Scientist: The target is the enamine deaminase RidA: MTFEIINPEAFGARPSGWNHGMLGPKGGRMLFVAGQIVPVGDFVTQWDGALARVMEVVRAAGGRPENIGRMVVYLTDRPAYLASLTPLGEVHRKHMGRHYPAMAVVEVKSLVDSKALVEIEAVAIL

The starting nanobody, numbered sequentially along its chain, is: QVQLQESGGGLVQPGGSLRLSCAASGFTFSEYIMSWVRQAPGEGREWVSYITPGEGIPYYADSVKGRFTIARDNVKNTLYLLMDSLKSDDTAVYYCARIHPDARVLDIDDEPIVWGQGTQVTVSS

Predicted structure:
Amino acid sequence: MTFEIINPEAFGARPSGWNHGMLGPKGGRMLFVAGQIVPVGDFVTQWDGALARVMEVVRAAGGRPENIGRMVVYLTDRPAYLASLTPLGEVHRKHMGRHYPAMAVVEVKSLVDSKALVEIEAVAIL
Amino acid sequence: QVQLQESGGGLVQPGGSLRLSCAASGFTFSEYIMSWVRQAPGEGREWVSYITPGEGIPYYADSVKGRFTIARDNVKNTLYLLMDSLKSDDTAVYYCARIHPDARVLDIDDEPIVWGQGTQVTVSS
């Protein structure tokens, strides 16, 4: 099953590393992936680990990375994020290939685990 | 039409310096992330540096940190890369790249990245 990529022409060129919309196929089953963290290591390491755990949940449901339609990333250190865009691109390629979900990245005051820098939740359609 | 034109490449000896320029047109230059990427012969593309929109915060690959300086001139719509202490490993074609300001991650092979045509830098004794 594949998503139809929806990027309104009026918004200009597609942004790097995500899409505005991902339209799922008819008849797919929705998988809601709870926020994942790995509260050890630096910012990129925690993002890599959190995304790996998202992939493990998707695989356990019989899915693949291409089944992820939406992601939300919560982070506590926006400067570290902006400094890390290129190594995060390598992390994304490793887990997702060239699959770019509809995505939000937001800075929050804190995560429930005080050692967590990154938390990632997702929605997949199988 | 979005256009990016690099210049300033050339042959230089180890320890030398070069300044690359990238003239930009067809878009609001100050609103985009701008980047330098290089490709050595027979190698994949490698991120060198990027600078955020506006007056810009620069970021560097570890291999060039301390030796290279990225800068942008939003009045002249020009991106610069000042390269000092050049080494043979810096030999590559250097590309200017325009990146969406809302980029979440930077995948070098992502189609929405707009590329210039490149300028050759050769560091040889």

Colleague: Every structure and outcome here is computed rather than measured.

Scientist: What's the binding verdict on D110G?

Colleague: Unfavorable: much weaker predicted binding. Asp110, in CDR3, forms a salt bridge with target Arg14, hydrogen-bonds to the backbone of target Gly17 and rests against target Tyr100. Glycine has no side chain to do any of this, which probably explains why the mutant cannot be placed reliably.

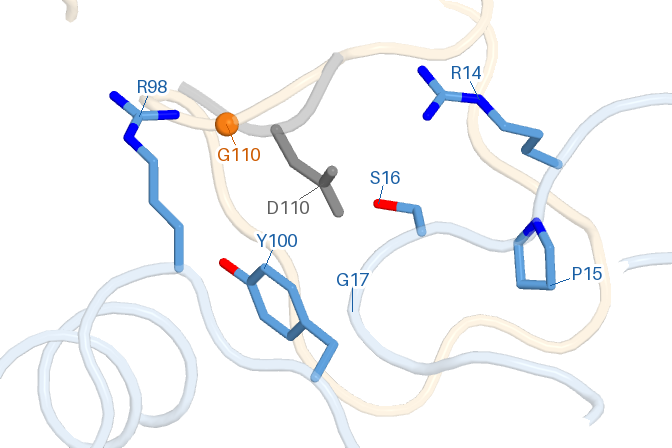
D110G near target Arg14, Gly17 and Tyr100, with the old side chain gray, the new residue orange and target residues blue. The close-ups each come from a single predicted structure, whose polar contacts are dashed; only those that persist from model to model count as bonds in the text.

Scientist: If we introduce R98F, should we expect the binder to improve?

Colleague: No, expect a steep decline, with no dependable binding pose. The binder's Arg98, at the base of CDR3, only grazes target Ala13, so contacts don't explain the loss. It may help support the loop's shape.

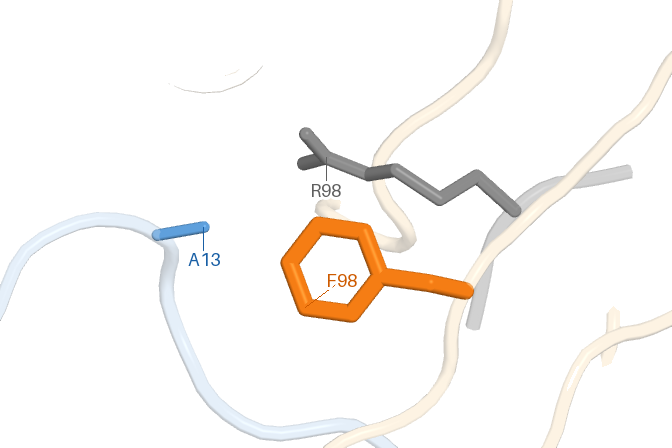
R98F beside target Ala13.

Scientist: Consider R104F. Does it raise, lower or preserve binding?

Colleague: It is predicted to preserve it, so Arg104 stays. Both residues at this CDR3 position hydrogen-bond through their backbone to target Ser16 and Tyr81 and lie against target Trp18, Met103 and Val105. Phenylalanine also reaches target Gly17 and Trp47, without benefit. Backbone bonds and nonpolar packing seem to matter more here than charge.

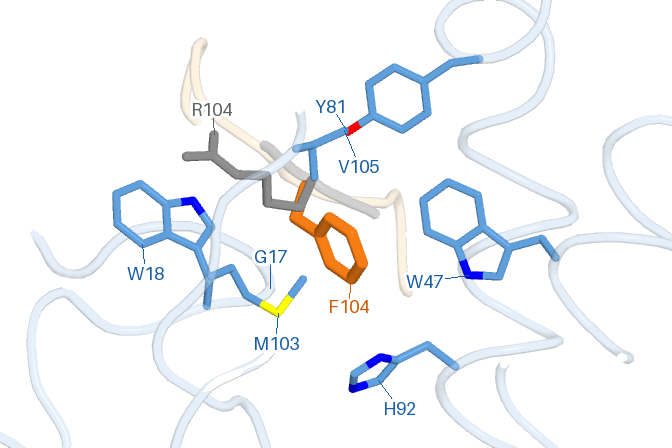
R104F among target Trp18, Trp47, Tyr81, Met103 and Val105.

Scientist: Would leaving I33L+Y59K off the panel mean missing a better binder?

Colleague: No, predicted binding declines, and the pose becomes uncertain. Ile33 in CDR1 only brushes target Leu85, while Tyr59 in CDR2 sits against target Leu82 and Ala83. A charged lysine may suit that nonpolar patch poorly, but either substitution could be responsible.

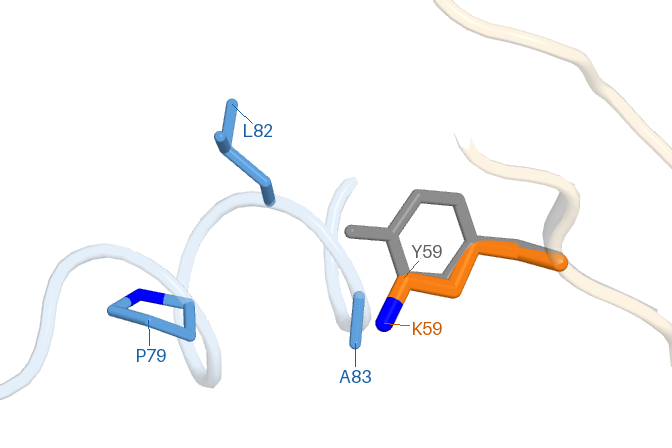
Y59K, overlaid on the incumbent's pose, near target Pro79, Leu82 and Ala83.

Scientist: Tell me whether the L106I mutant gains or loses affinity.

Colleague: It gains predicted affinity and becomes the incumbent. Like leucine, isoleucine at this CDR3 position makes a backbone-to-backbone hydrogen bond with target Leu85 and nestles against target Leu85 and Thr86. Elsewhere, binder Asp109 loses its salt bridge to target Arg93. These contacts don't explain the gain, though branching closer to the backbone may steady the loop.

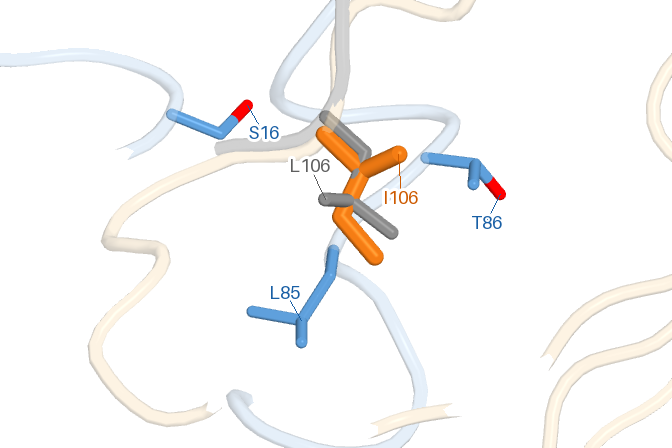
L106I beside target Ser16, Leu85 and Thr86.

Scientist: What's the verdict on Y50M+D107Y?

Colleague: Unfavorable: far weaker computed binding, with no trustworthy pose. Tyr50 in CDR2 hydrogen-bonds to the backbone of target Leu82 and Leu85, and Asp107 in CDR3 pairs with target Arg93. Methionine lacks the hydroxyl and tyrosine lacks the charge, so both losses could contribute.

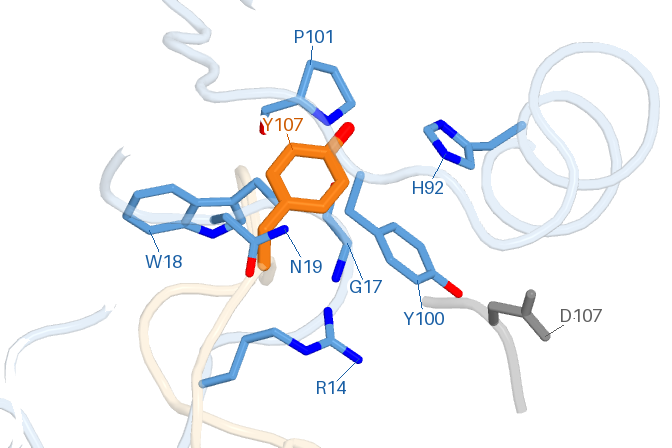
D107Y, overlaid on the incumbent's pose, near target Trp18, His92 and Tyr100.

Scientist: Should we expect H100W+D110V to improve the binder?

Colleague: No, expect a large decline and no clear placement. In CDR3, His100 leans on target Pro15, where tryptophan may be too bulky. Valine cannot reproduce Asp110's salt bridge to target Arg14 or its hydrogen bonds to target Ser16 and Gly17. D110G suggests that losing the aspartate could be enough, but tryptophan's share is unknown.

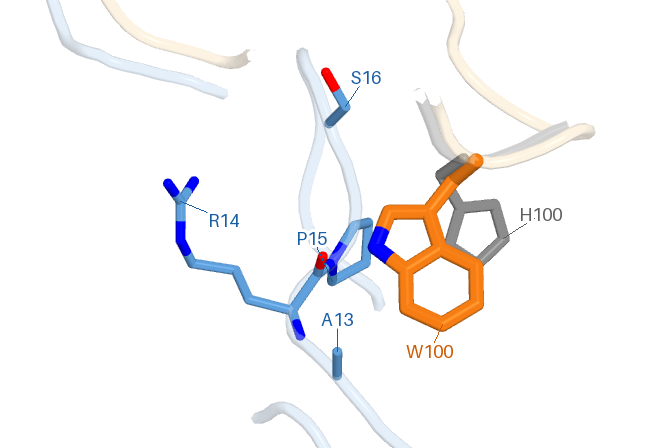
H100W beside target Ala13, Arg14, Pro15 and Ser16.

Scientist: Consider H100Q. Does it raise, lower or preserve binding?

Colleague: It preserves modelled binding, so the incumbent keeps histidine. Glutamine contacts target Ser16 instead of Pro15. Binder Asp102 gains packing against target Trp18, binder Arg104 bonds to the backbone of target Met103, and binder Asp109 regains its bridge to target Arg93. Extra contacts need not add up to an advantage.

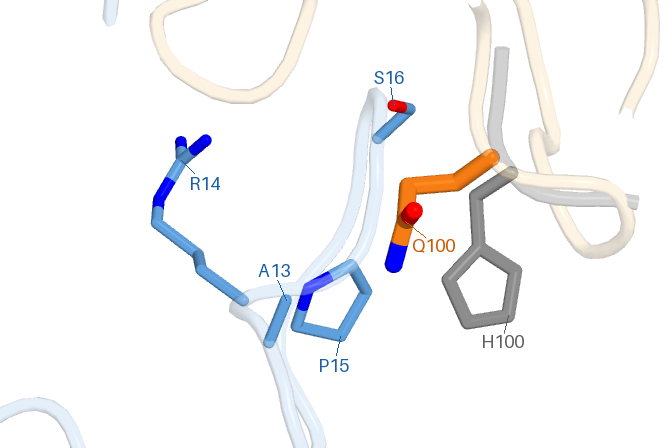
H100Q near target Pro15 and Ser16.

Scientist: Would dropping P112T mean missing a better binder?

Colleague: No, it is predicted to bind about the same, and proline stays. Either residue at this CDR3 position rests against target Arg14, so the ring seems dispensable. Binder Asp110 shifts its packing from target Tyr100 to Ser16, and binder Asp109 again pairs with target Arg93.

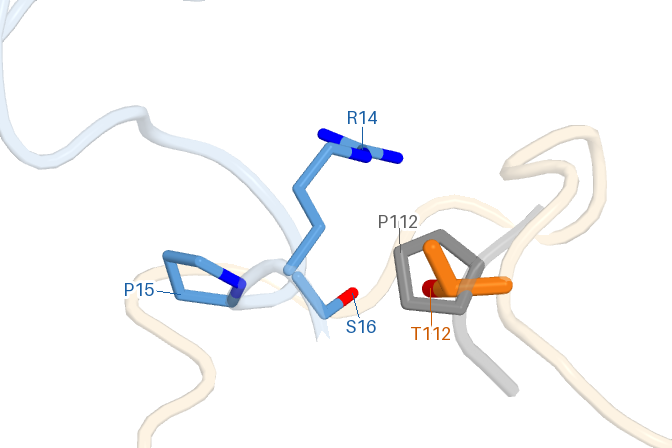
P112T beside target Arg14, Pro15 and Ser16.

Scientist: Does the I106F mutant gain or lose affinity?

Colleague: It loses predicted affinity. Phenylalanine keeps the backbone bond to target Leu85 and the packing against Leu85 and Thr86, and binder Asp109's salt bridge returns. No lost contact explains the decline, but an aromatic ring may fit this helical surface less comfortably than isoleucine.

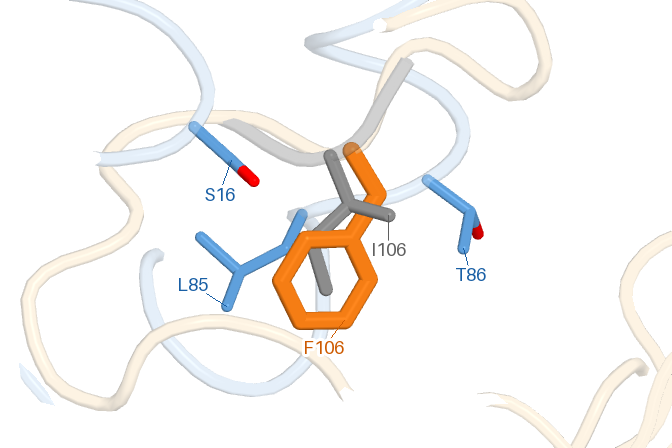
I106F next to target Leu85 and Thr86.

Scientist: What's the binding verdict on Y59S?

Colleague: Favorable: stronger predicted binding, so it joins L106I in the incumbent. Tyrosine lies against target Leu82 and Ala83, whereas serine keeps the Ala83 contact and hydrogen-bonds to its backbone. Binder Tyr50 now packs against target Leu82 and Ala83, and binder Ile57 against target Pro79, although some packing with target Thr86 and Pro15 goes. A small polar residue may let CDR2 settle closer to the helix.

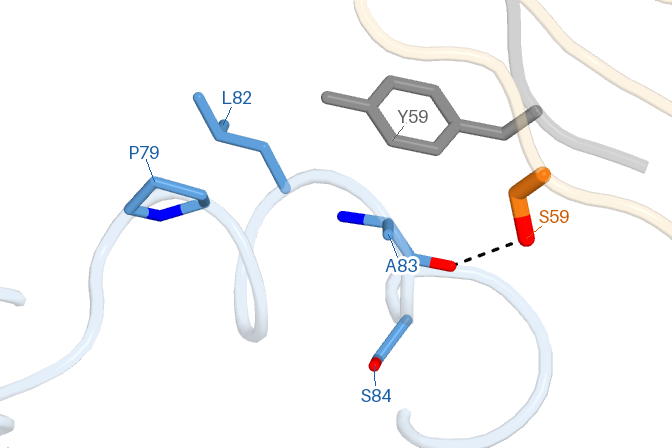
Y59S near target Pro79, Leu82, Ala83 and Ser84.

Scientist: If we introduce P58Y+D109L, should we expect an improvement?

Colleague: No, expect a decline. Position 58 in CDR2 only skims target Ala83 with either residue. In the incumbent, CDR3's Asp109 lightly touches target Arg93 and Arg98, while leucine packs against the first and bonds through its backbone to the second. Removing a negative charge beside these arginines may be costly, but P58Y could also be responsible.

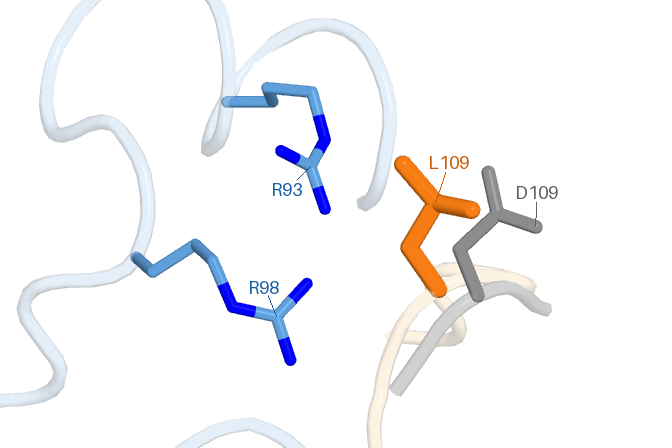
D109L beside target Arg93 and Arg98.

Scientist: Consider I106W. Does it raise, lower or preserve binding?

Colleague: It sharply lowers predicted binding. Tryptophan keeps isoleucine's interactions with target Leu85, adding packing against target Thr86 and a backbone bond to target Arg93. Other CDR3 residues gain contacts too, so contacts don't explain the drop. Together with I106F, it suggests that bulk here strains the loop's fit.

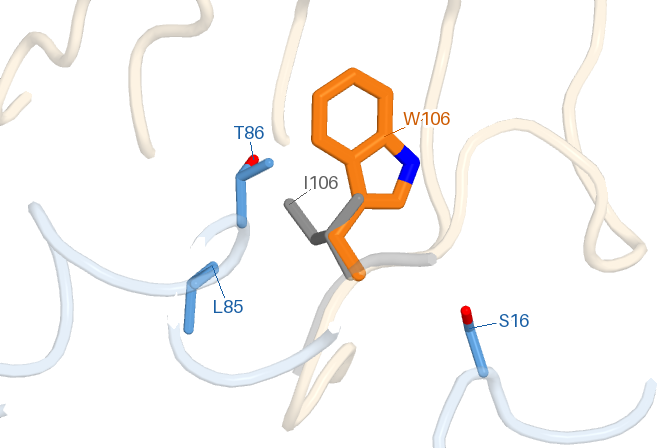
I106W near target Ser16, Leu85 and Thr86.

Scientist: Would omitting T52V+D107F mean missing a better binder?

Colleague: No, computed binding falls steeply. Thr52 in CDR2 packs against target Leu82, which valine hardly reaches. Phenylalanine at 107 touches target Gly17, Gly89, His92, Arg93 and Tyr100 but forfeits the salt bridge to Arg93, and binder Tyr50, Arg104 and Val105 lose contacts. Packing may be a poor replacement for that charge pair, though neither substitution is tested alone.

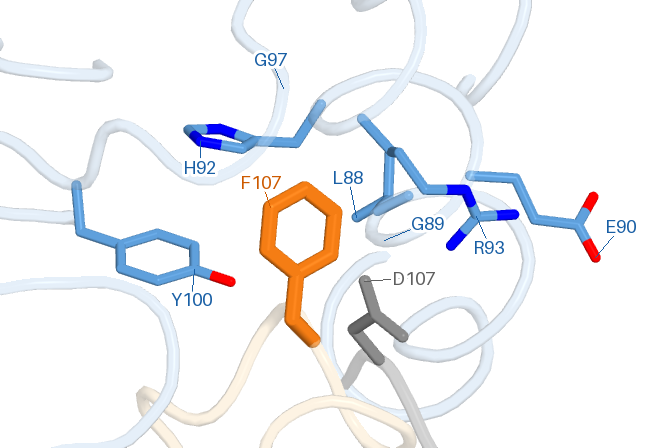
D107F among target Gly89, His92, Arg93 and Tyr100.

Scientist: Tell me whether P58M+H100Q gains or loses affinity.

Colleague: It gains predicted affinity, and both substitutions enter the incumbent. Met58, like proline, only grazes target Ala83. Gln100 brushes target Ala13, Arg14 and Ser16, whereas histidine by now has no steady contact. The benefit may be indirect: binder Glu55 gains a salt bridge to target Arg78, and binder Asp102 packs against target Trp18. H100Q alone is neutral in an earlier background, which doesn't establish which substitution helps here.

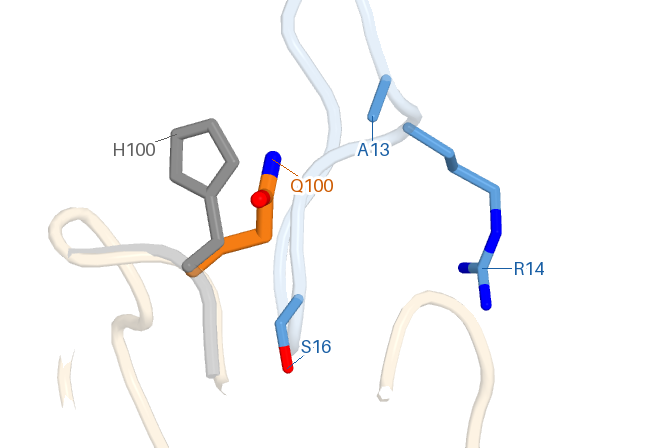
H100Q beside target Ala13, Arg14 and Ser16.

Scientist: Which design is best overall?

Colleague: The one carrying P58M+Y59S+H100Q+L106I. It has a confidently modelled interface and is predicted to bind far better than the start. Its sequence is: QVQLQESGGGLVQPGGSLRLSCAASGFTFSEYIMSWVRQAPGEGREWVSYITPGEGIMSYADSVKGRFTIARDNVKNTLYLLMDSLKSDDTAVYYCARIQPDARVIDIDDEPIVWGQGTQVTVSS

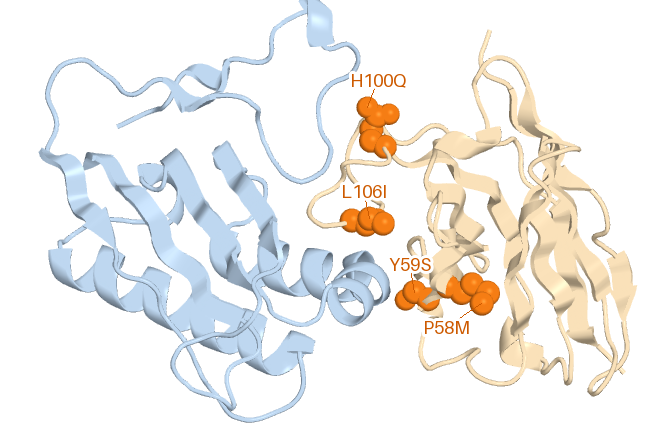
The whole final complex, with the target pale blue, the binder pale orange and the side chains that differ from the start as orange spheres.

Scientist: What does this target want from a binder?

Colleague: The predictions favor an acidic CDR3 facing the target's arginines, with Asp110 pairing with target Arg14 and Arg98, and Asp107 with target Arg93. Binder position 104 takes arginine or phenylalanine against target Trp18, Met103 and Val105, while 106 prefers an aliphatic side chain, isoleucine over leucine, against target Leu85.

In CDR2, they favor hydroxyls that bond to the target's helical backbone, from Tyr50 and a small Ser59, with Ile57 packing nearby and Glu55 meeting target Arg78. Binder Met58 and Gln100 are favored as a pair.

They argue against aromatics at binder position 106, phenylalanine in place of binder Arg98, and removing Asp110. Less certainly, since the evidence comes from paired substitutions, they also disfavor trading Asp107 or Asp109 for hydrophobic side chains.